Designing a minibinder against a nucleotidyltransferase family protein

The target, a nucleotidyltransferase family protein from a Gammaproteobacteria bacterium: MDFVEVSSTLLQDFSKEGVHYAVIGGFALGFWGVTRATADMDFLLLLEDAENAEGILTRYGYTADYKTENVARFQSPNSKFGSIDIIYAFRDVSRNMLKRSVTVEFGEDLFVRTLVPEDIIGLKVQAITNDNSRFNQDFADIQALLAVKSEAGNAIDWEVLGEYFELFKRGDLLQELKATYVTNQ

The starting binder, 94 residues long: NEFDERIRELARMLRLLKAEMREMRERGIKISEELVEMVEEIAKEIEELQKVNPEDRKEEEEEEIRRLLDLLDILILFLLIMFIRSQSRRRREQ

Structure prediction before any mutation:
């Protein structure tokens, strides 16, 4: 996938046609300066926009490789566009992730929607809960995201984080993070 | 009434979660015992809420319903992410 080409064409069309989306996964970490970008691009996309988004994808040669009512994989024969995974947002948690999402500048005048760090962290708390073997990497990513916000002087939304950590009964991890990143507390 | 509608929504979300877990198992995707136990606990909590007379509901029951809906929502989101990523990996390994 050529991310510059995809961002300057497909994602621009999403924005122009009012498609509510955010990049998630490894690319989302990269936009916040954490870890290297992965090869695959994943999207959270508002379910109500699915028909419009899929119509736009068709114009770029995409066809559904796999599709359910909640998730889809699209593949293009054009190597610049490659494979795209879409997870549809249809409930409050995922819709609120999209509402909080932000536009970030990538390279020269390329603009992409992505999740705020707090919501990326929420997904990682879930991943840790499901697979403890990923704890060290995912917890390091959580710490890196908080460090980036703290170093930039941006307020950390401890209420949103508290809600995620409480859902998975990991208040212990939240208190550890607060002790590290609430230094002028 | 609104309480009963929200309980029915919890039940629908639980059925969706269980369906996604079943499909993952059929495709050989491992699901942790911790996740299975969490889903069983959620099912029990929904059963307890179903026993509450709507006339006797308290703020505690309303908050529990909201918590369970949010938990089911993010669990389903995560399972969908795991599912779609596993499809890519399996194709390459074969």
């Amino acid at each position: 996938m050529d991310f510059v080409e995809v961002s300057s064409t497909l994602l621009q069309d999403f924005s122009k046609e009012g498609v509510h989306y955010a990049v998630i996964g490894g690319f989302a970490l990269g936009f916040w300066g954490v870890t290297r970008a992965t090869a695959d691009m994943d999207f959270l996309l508002l379910l109500e926009d699915a028909e419009n988004a899929e119509g736009i994808l068709t114009r770029y040669g995409y066809t559904a490789d796999y599709k359910t009512e909640n998730v889809a994989r699209f593949q293009s024969p054009n190597s610049k566009f490659g494979s795209i995974d879409i997870i549809y947002a249809f409930r409050d948690v995922s819709r609120n992730m999209l509402k909080r999402s932000v536009t970030v500048e990538f390279g020269e005048d390329l603009f992409v929607r992505t999740l705020v760090p707090e919501d990326i962290i929420g997904l990682k708390v879930q991943a840790i809960t499901n697979d403890n073997s990923r704890f060290n990497q995912d917890f390091a990513d959580i710490q890196a995201l908080l460090a980036v916000k703290s170093e930039a002087g941006n307020a950390i939304d401890w209420e949103v984080l508290g809600e995620y950590f409480e859902l998975f009964k990991r208040g212990d991890l939240l208190q550890e993070l607060k002790a590290t990143y609430v230094t002028n507390q | 009434n609104e309480f009963d509608e929200r309980i029915r929504e919890l039940a629908r979300m639980l059925r969706l979660l269980k369906a996604e877990m079943r499909e993952m198992r059929e495709r050989g995707i491992k699901i942790s015992e911790e996740l299975v136990e969490m889903v069983e606990e959620i099912a029990k909590e929904i059963e307890e809420l179903q026993k509450v007379n709507p006339e006797d509901r308290k703020e505690e029951e309303e908050e529990e319903i909201r918590r369970l809906l949010d938990l089911l929502d993010i669990l389903i989101l995560f399972l969908l992410i795991m599912f779609i990523r596993s499809q890519s990996r399996r194709r390459r390994e074969q």

The site spans two kinds of target surface. Its helices present nonpolar residues, including Val93, Leu167 and Phe168, beside polar Gln126 and Asn130. Its strands present Tyr66, Val71 and Ile87 along with charged Asp42, Arg73 and Asp85. The binder lays its third helix across both, with its first two helices adding contacts. All structures and binding effects here are computed, not measured, and may be mistaken.

Each design edits the baseline, meaning the best binder so far, which is initially the starting sequence.

Carrying I84V in its third helix, the binder forms a predicted interaction that matches the baseline's. Ile84 lies against the target's Val71, Arg73 and Asp85, with a backbone hydrogen bond to Arg73. The shorter valine gives up Arg73 but meets Ile87, apparently an even trade. The baseline stays.

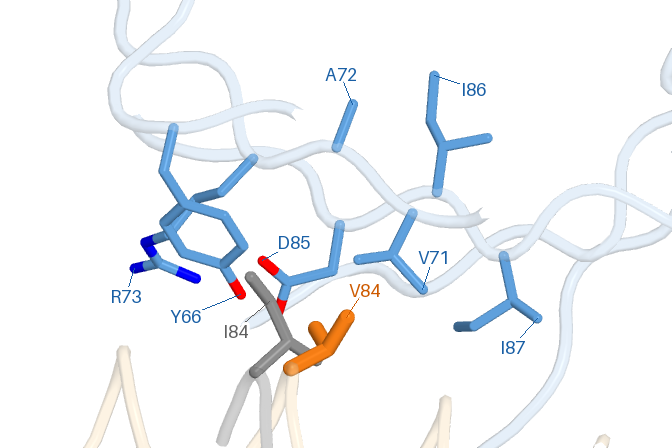
I84V near the target's Val71, Arg73, Asp85 and Ile87, with the old side chain gray, the new one orange and target residues blue. Only one of the repeated predictions is pictured each time, with dashes for its possible hydrogen bonds; a bond that most other predictions lack is treated as absent in the text.

What D70I, also in the third helix, does to predicted binding is strengthen it greatly. Asp70 presses a charge against the target's nonpolar Val93 and Leu167. Isoleucine only grazes them, so the likely benefit is avoiding the cost of stripping water from a carboxylate. Elsewhere, the binder's Asp73 gains a salt bridge to the target's Arg91 while nearing its like-charged Asp92, and the binder's Arg27 replaces Glu23 in bonding to the target's Tyr66. D70I enters the baseline.

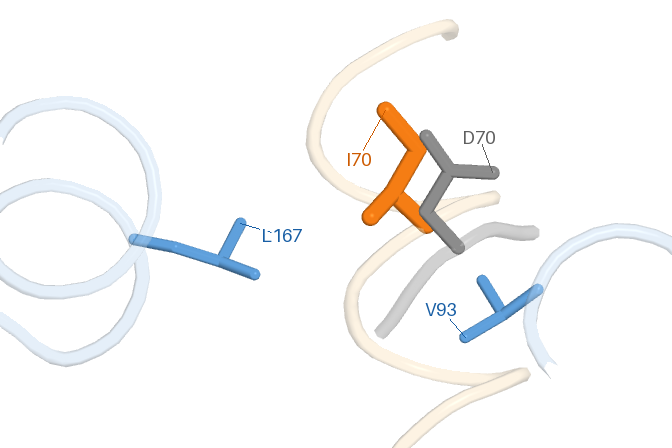
D70I beside the target's Val93 and Leu167.

The R85N variant loses predicted affinity. Arg85, on the third helix, forms a salt bridge with the target's Asp42, though it also sits near the target's positive Arg134. Short, neutral asparagine hardly reaches Asp42, and the binder's Leu35, Ile74 and Leu80 each lose a contact. The charge pair seems worth more than the nearby repulsion costs, and Arg85 stays.

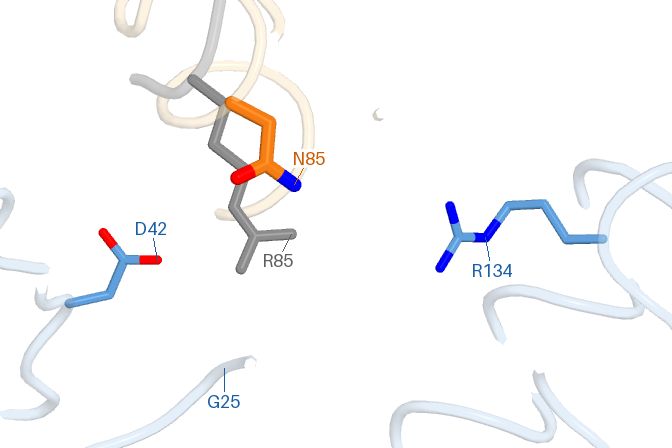
R85N with the target's Asp42 and Arg134.

The F78Y variant is predicted to be a stronger binder than the baseline. Both rings rest on the target's Gln126, Ala127 and Asn130, midway along the binder's third helix. A hydroxyl may suit this partly polar surface, but no new hydrogen bond appears, so the contacts leave the gain unexplained. The binder's Asp73 loses its salt bridge, while two like-charge approaches elsewhere disappear. F78Y joins the baseline.

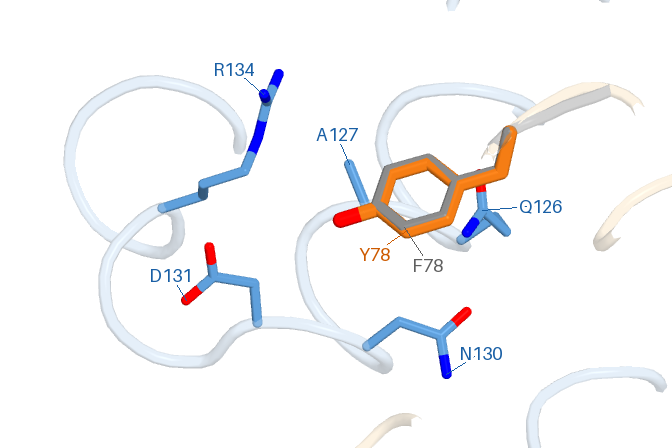
F78Y against the target's Gln126, Ala127 and Asn130.

E34D, in the second helix, yields a binder expected to grip the target about as firmly as the baseline does. Glu34 touches the target's Asn130. Aspartate keeps that contact and hydrogen-bonds to the backbone of Asn132, but also sits against negative Asp131. Bond and repulsion may offset each other, and the edit is not kept.

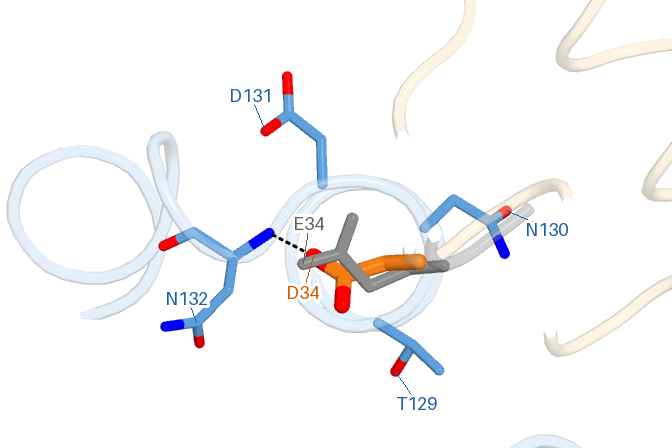
E34D beside the target's Asn130, Asp131 and Asn132.

S88R keeps predicted affinity at baseline. Ser88, late in the third helix, scarcely meets the target, whereas arginine forms salt bridges with its Asp40, Asp42 and Asp85. However, it also approaches the target's positive Arg73, and the binder's Arg85 loses its bridge to Asp42. The new arginine seems largely to take over an existing role. The baseline is unchanged.

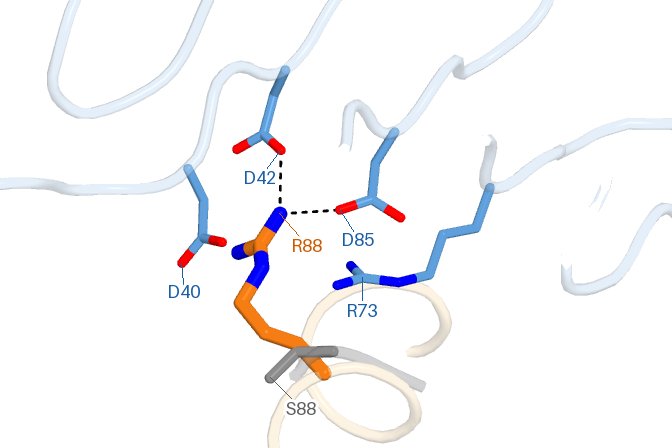
S88R among the target's Asp40, Asp42, Arg73 and Asp85.

Carrying M38N and I74L, the binder forms a stronger predicted interaction than the baseline. In the second helix, Met38 leans on the target's Phe168, whereas asparagine hydrogen-bonds to Asn130 and the backbone of Thr129. In the third, Leu74 retains isoleucine's contacts with the target's Val93, Tyr164 and Phe168, and trades packing against Gln126 for a backbone hydrogen bond. The binder's Asp73 also regains its salt bridge. Each new side chain plausibly suits its surroundings, but neither is tested alone, so the credit belongs to the pair. Both enter the baseline.

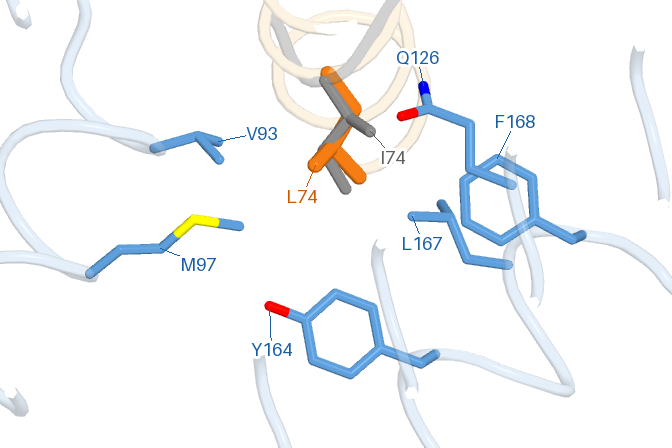
I74L with the target's Val93, Gln126, Tyr164 and Phe168.

What E20Y and S88R together do to predicted binding is leave it about as it is. Glu20, in the first helix, has no lasting contact, while tyrosine hydrogen-bonds to the target's Asn70. Arg88 again engages the target's aspartates as the binder's Arg85 loses its bridge, probably the same exchange as before. Neither edit is kept.

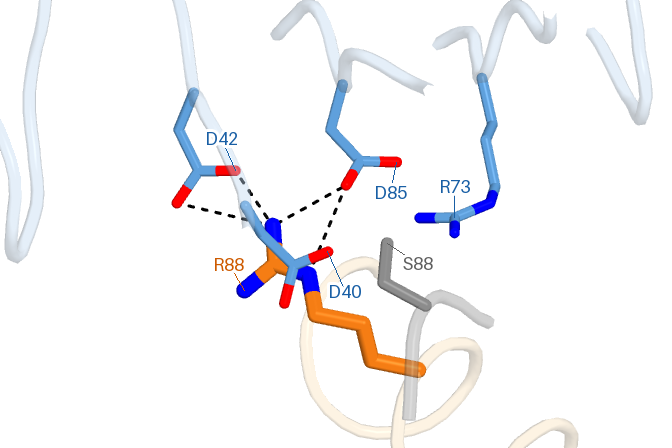
S88R facing the target's Asp40, Asp42, Arg73 and Asp85.

The variant with E34D and S88R keeps its predicted affinity. Asp34 adds the bond to the target's Asn132 backbone, while remaining near like-charged Asp131, as Glu34 is in this baseline. Arg88 once more bridges to Asp42 in place of the binder's Arg85. Combining these individually neutral edits reveals no cooperation, and the baseline holds.

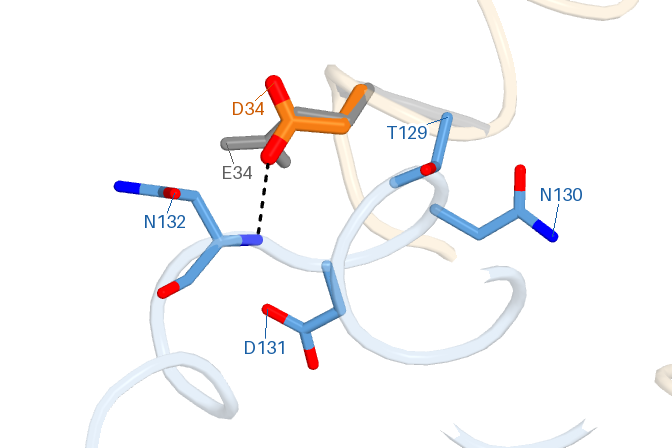
E34D near the target's Asn130, Asp131 and Asn132.

The M13L variant is essentially no different from the baseline in predicted binding. Methionine and leucine both lie against the target's Arg91 from the first helix. Arginine's stem is nonpolar, and either side chain can presumably cover it. Met13 remains.

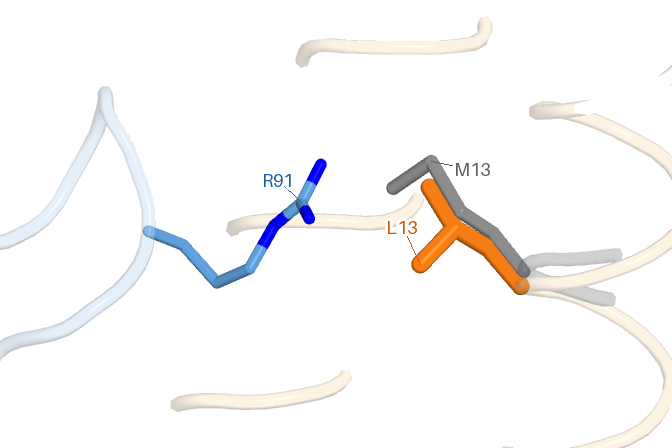
M13L next to the target's Arg91.

F83K with R91Q, both in the third helix, yields a binder modelled to grip about as firmly as the baseline. Phe83 sits against the target's Tyr66 and Val71, while lysine only brushes Tyr66 and Thr68. Replacing the binder's Arg91 with glutamine turns a like-charge encounter with the target's Arg73 into a hydrogen bond. The binder's Ile84 and Gln87 also pick up Tyr66. A loss may balance a gain, or both may matter little. Neither edit is carried forward.

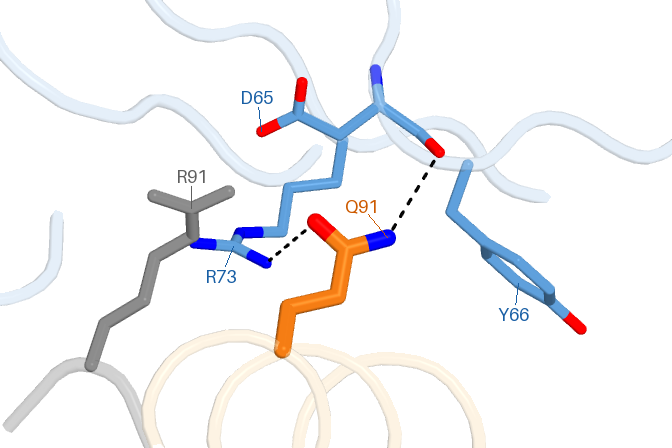
R91Q near the target's Asp65, Tyr66 and Arg73, with the old binder laid onto the new pose.

E20Y alone keeps predicted affinity at baseline. Tyrosine again reaches the target's Asn70, where glutamate has no stable partner. A hydrogen bond that merely replaces bonds to water often gains little, which may be the case here. Glu20 stays.

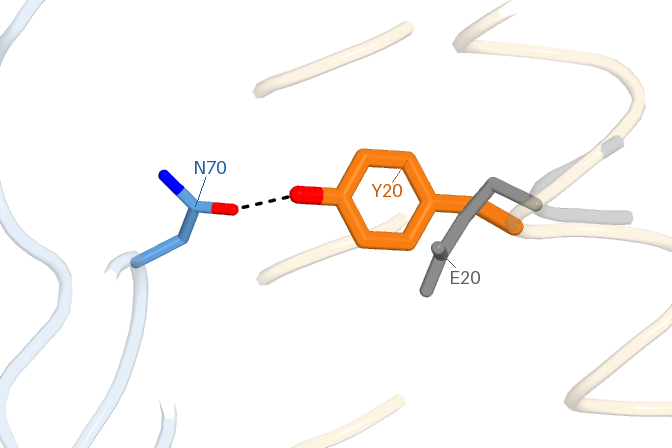
E20Y with the target's Asn70.

Carrying L16E and L75A, the binder forms a predicted interaction on a par with the baseline's. Leu16, in the first helix, has no persistent contact in this baseline. Glutamate forms a salt bridge with the target's Arg91, but the binder's Glu9 and Asp73 lose theirs, suggesting a change of partners. In the third helix, Leu75 only skims the target's Gln126 and Asn130, so alanine has little contact to lose. The baseline stands.

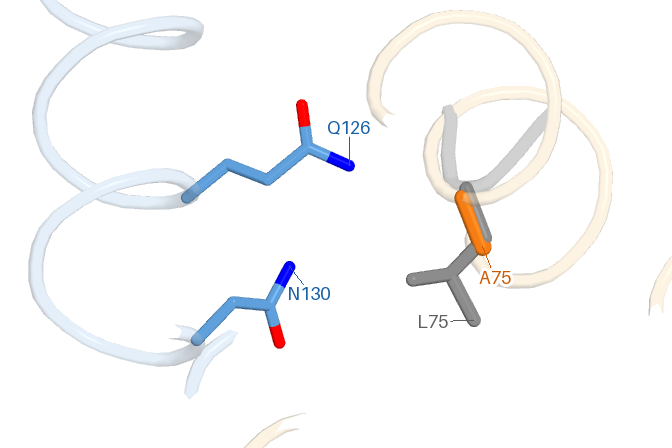
L75A near the target's Gln126 and Asn130.

What L16E and S88R do to predicted binding is leave it roughly unchanged. This time Glu16 hardly meets the target's Arg91, so its salt bridge appears unreliable. Arg88 repeats its pairing with the target's aspartates, again at the expense of the binder's Arg85 bridge. Neither is adopted.

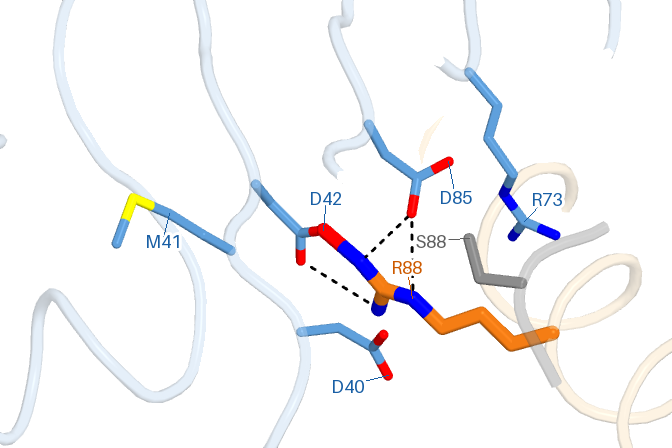
S88R beside the target's Asp40, Asp42, Arg73 and Asp85.

The E34D variant of the present baseline keeps its predicted affinity. Relative to glutamate, aspartate adds contact with the target's Asp131 and the bond to the Asn132 backbone. Both acids sit near Asp131's negative charge, so the swap seems to leave that mismatch in place. Glu34 is retained.

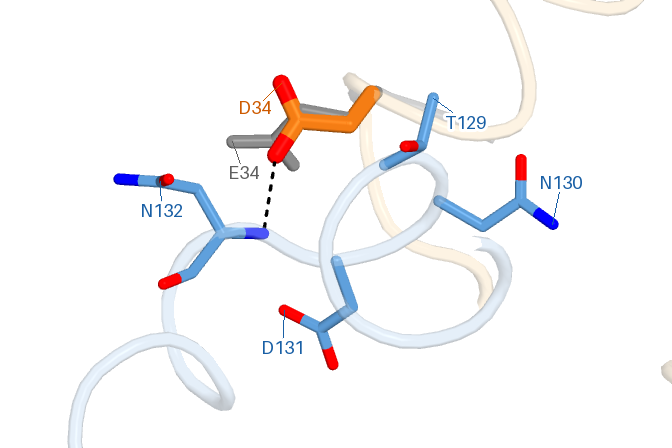
E34D alongside the target's Asn130, Asp131 and Asn132.

The variant with E34D and R91A is about the same as the baseline in predicted binding. Asp34 again bonds to the target's Asn132 backbone near Asp131. Alanine at binder position 91 removes the like-charge approach to the target's Arg73 and makes only faint contact. As with glutamine, no benefit emerges, suggesting that this repulsion is mild. The edits are not kept.

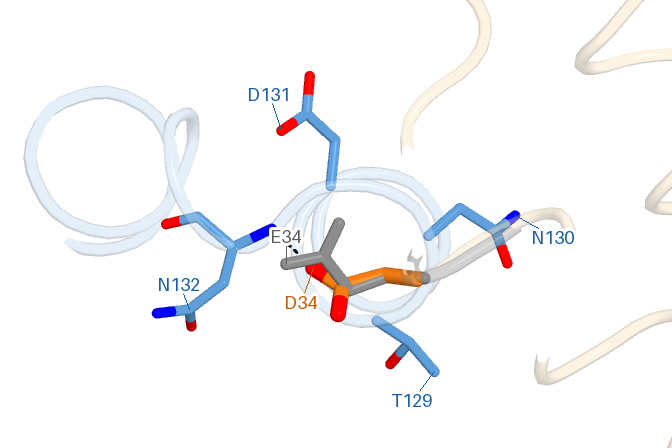
E34D with the target's Thr129, Asn130, Asp131 and Asn132.

The best design overall carries M38N, D70I, I74L and F78Y. Its modelled interface is confident, and it is predicted to bind far better than the start.

Its sequence: NEFDERIRELARMLRLLKAEMREMRERGIKISEELVENVEEIAKEIEELQKVNPEDRKEEEEEEIRRLLILLDLLILYLLIMFIRSQSRRRREQ

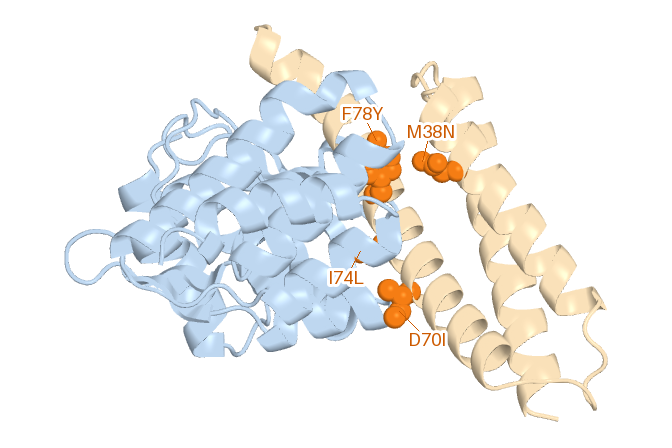
The whole final complex, with the target pale blue, the binder pale orange and side chains that differ from the start as orange spheres.

The predictions favor a binder whose third helix carries the interface with a largely nonpolar face. Position 70, beside the target's Val93 and Leu167, does much better with isoleucine than aspartate, so avoid charge there. Tyrosine is preferred to phenylalanine at 78. Leucine at 74, against the target's Val93, Tyr164 and Phe168, is favored together with asparagine at 38, which bonds to its Thr129 and Asn130. The binder's Leu71, Leu77, Leu80 and Ile81 complete the nonpolar face, though they go untested, and position 84 accepts isoleucine or valine.

The models also favor a positive side chain reaching the target's Asp42. Arg85 supplies it, and substituting short, neutral asparagine is a change to avoid. A second arginine at 88 brings no clear predicted gain, nor do the added polar contacts from positions 16, 20, 34 and 91. On this target, the predictions reward matching the side chains at the heart of the site to the surface beneath them more than adding bonds around its edge.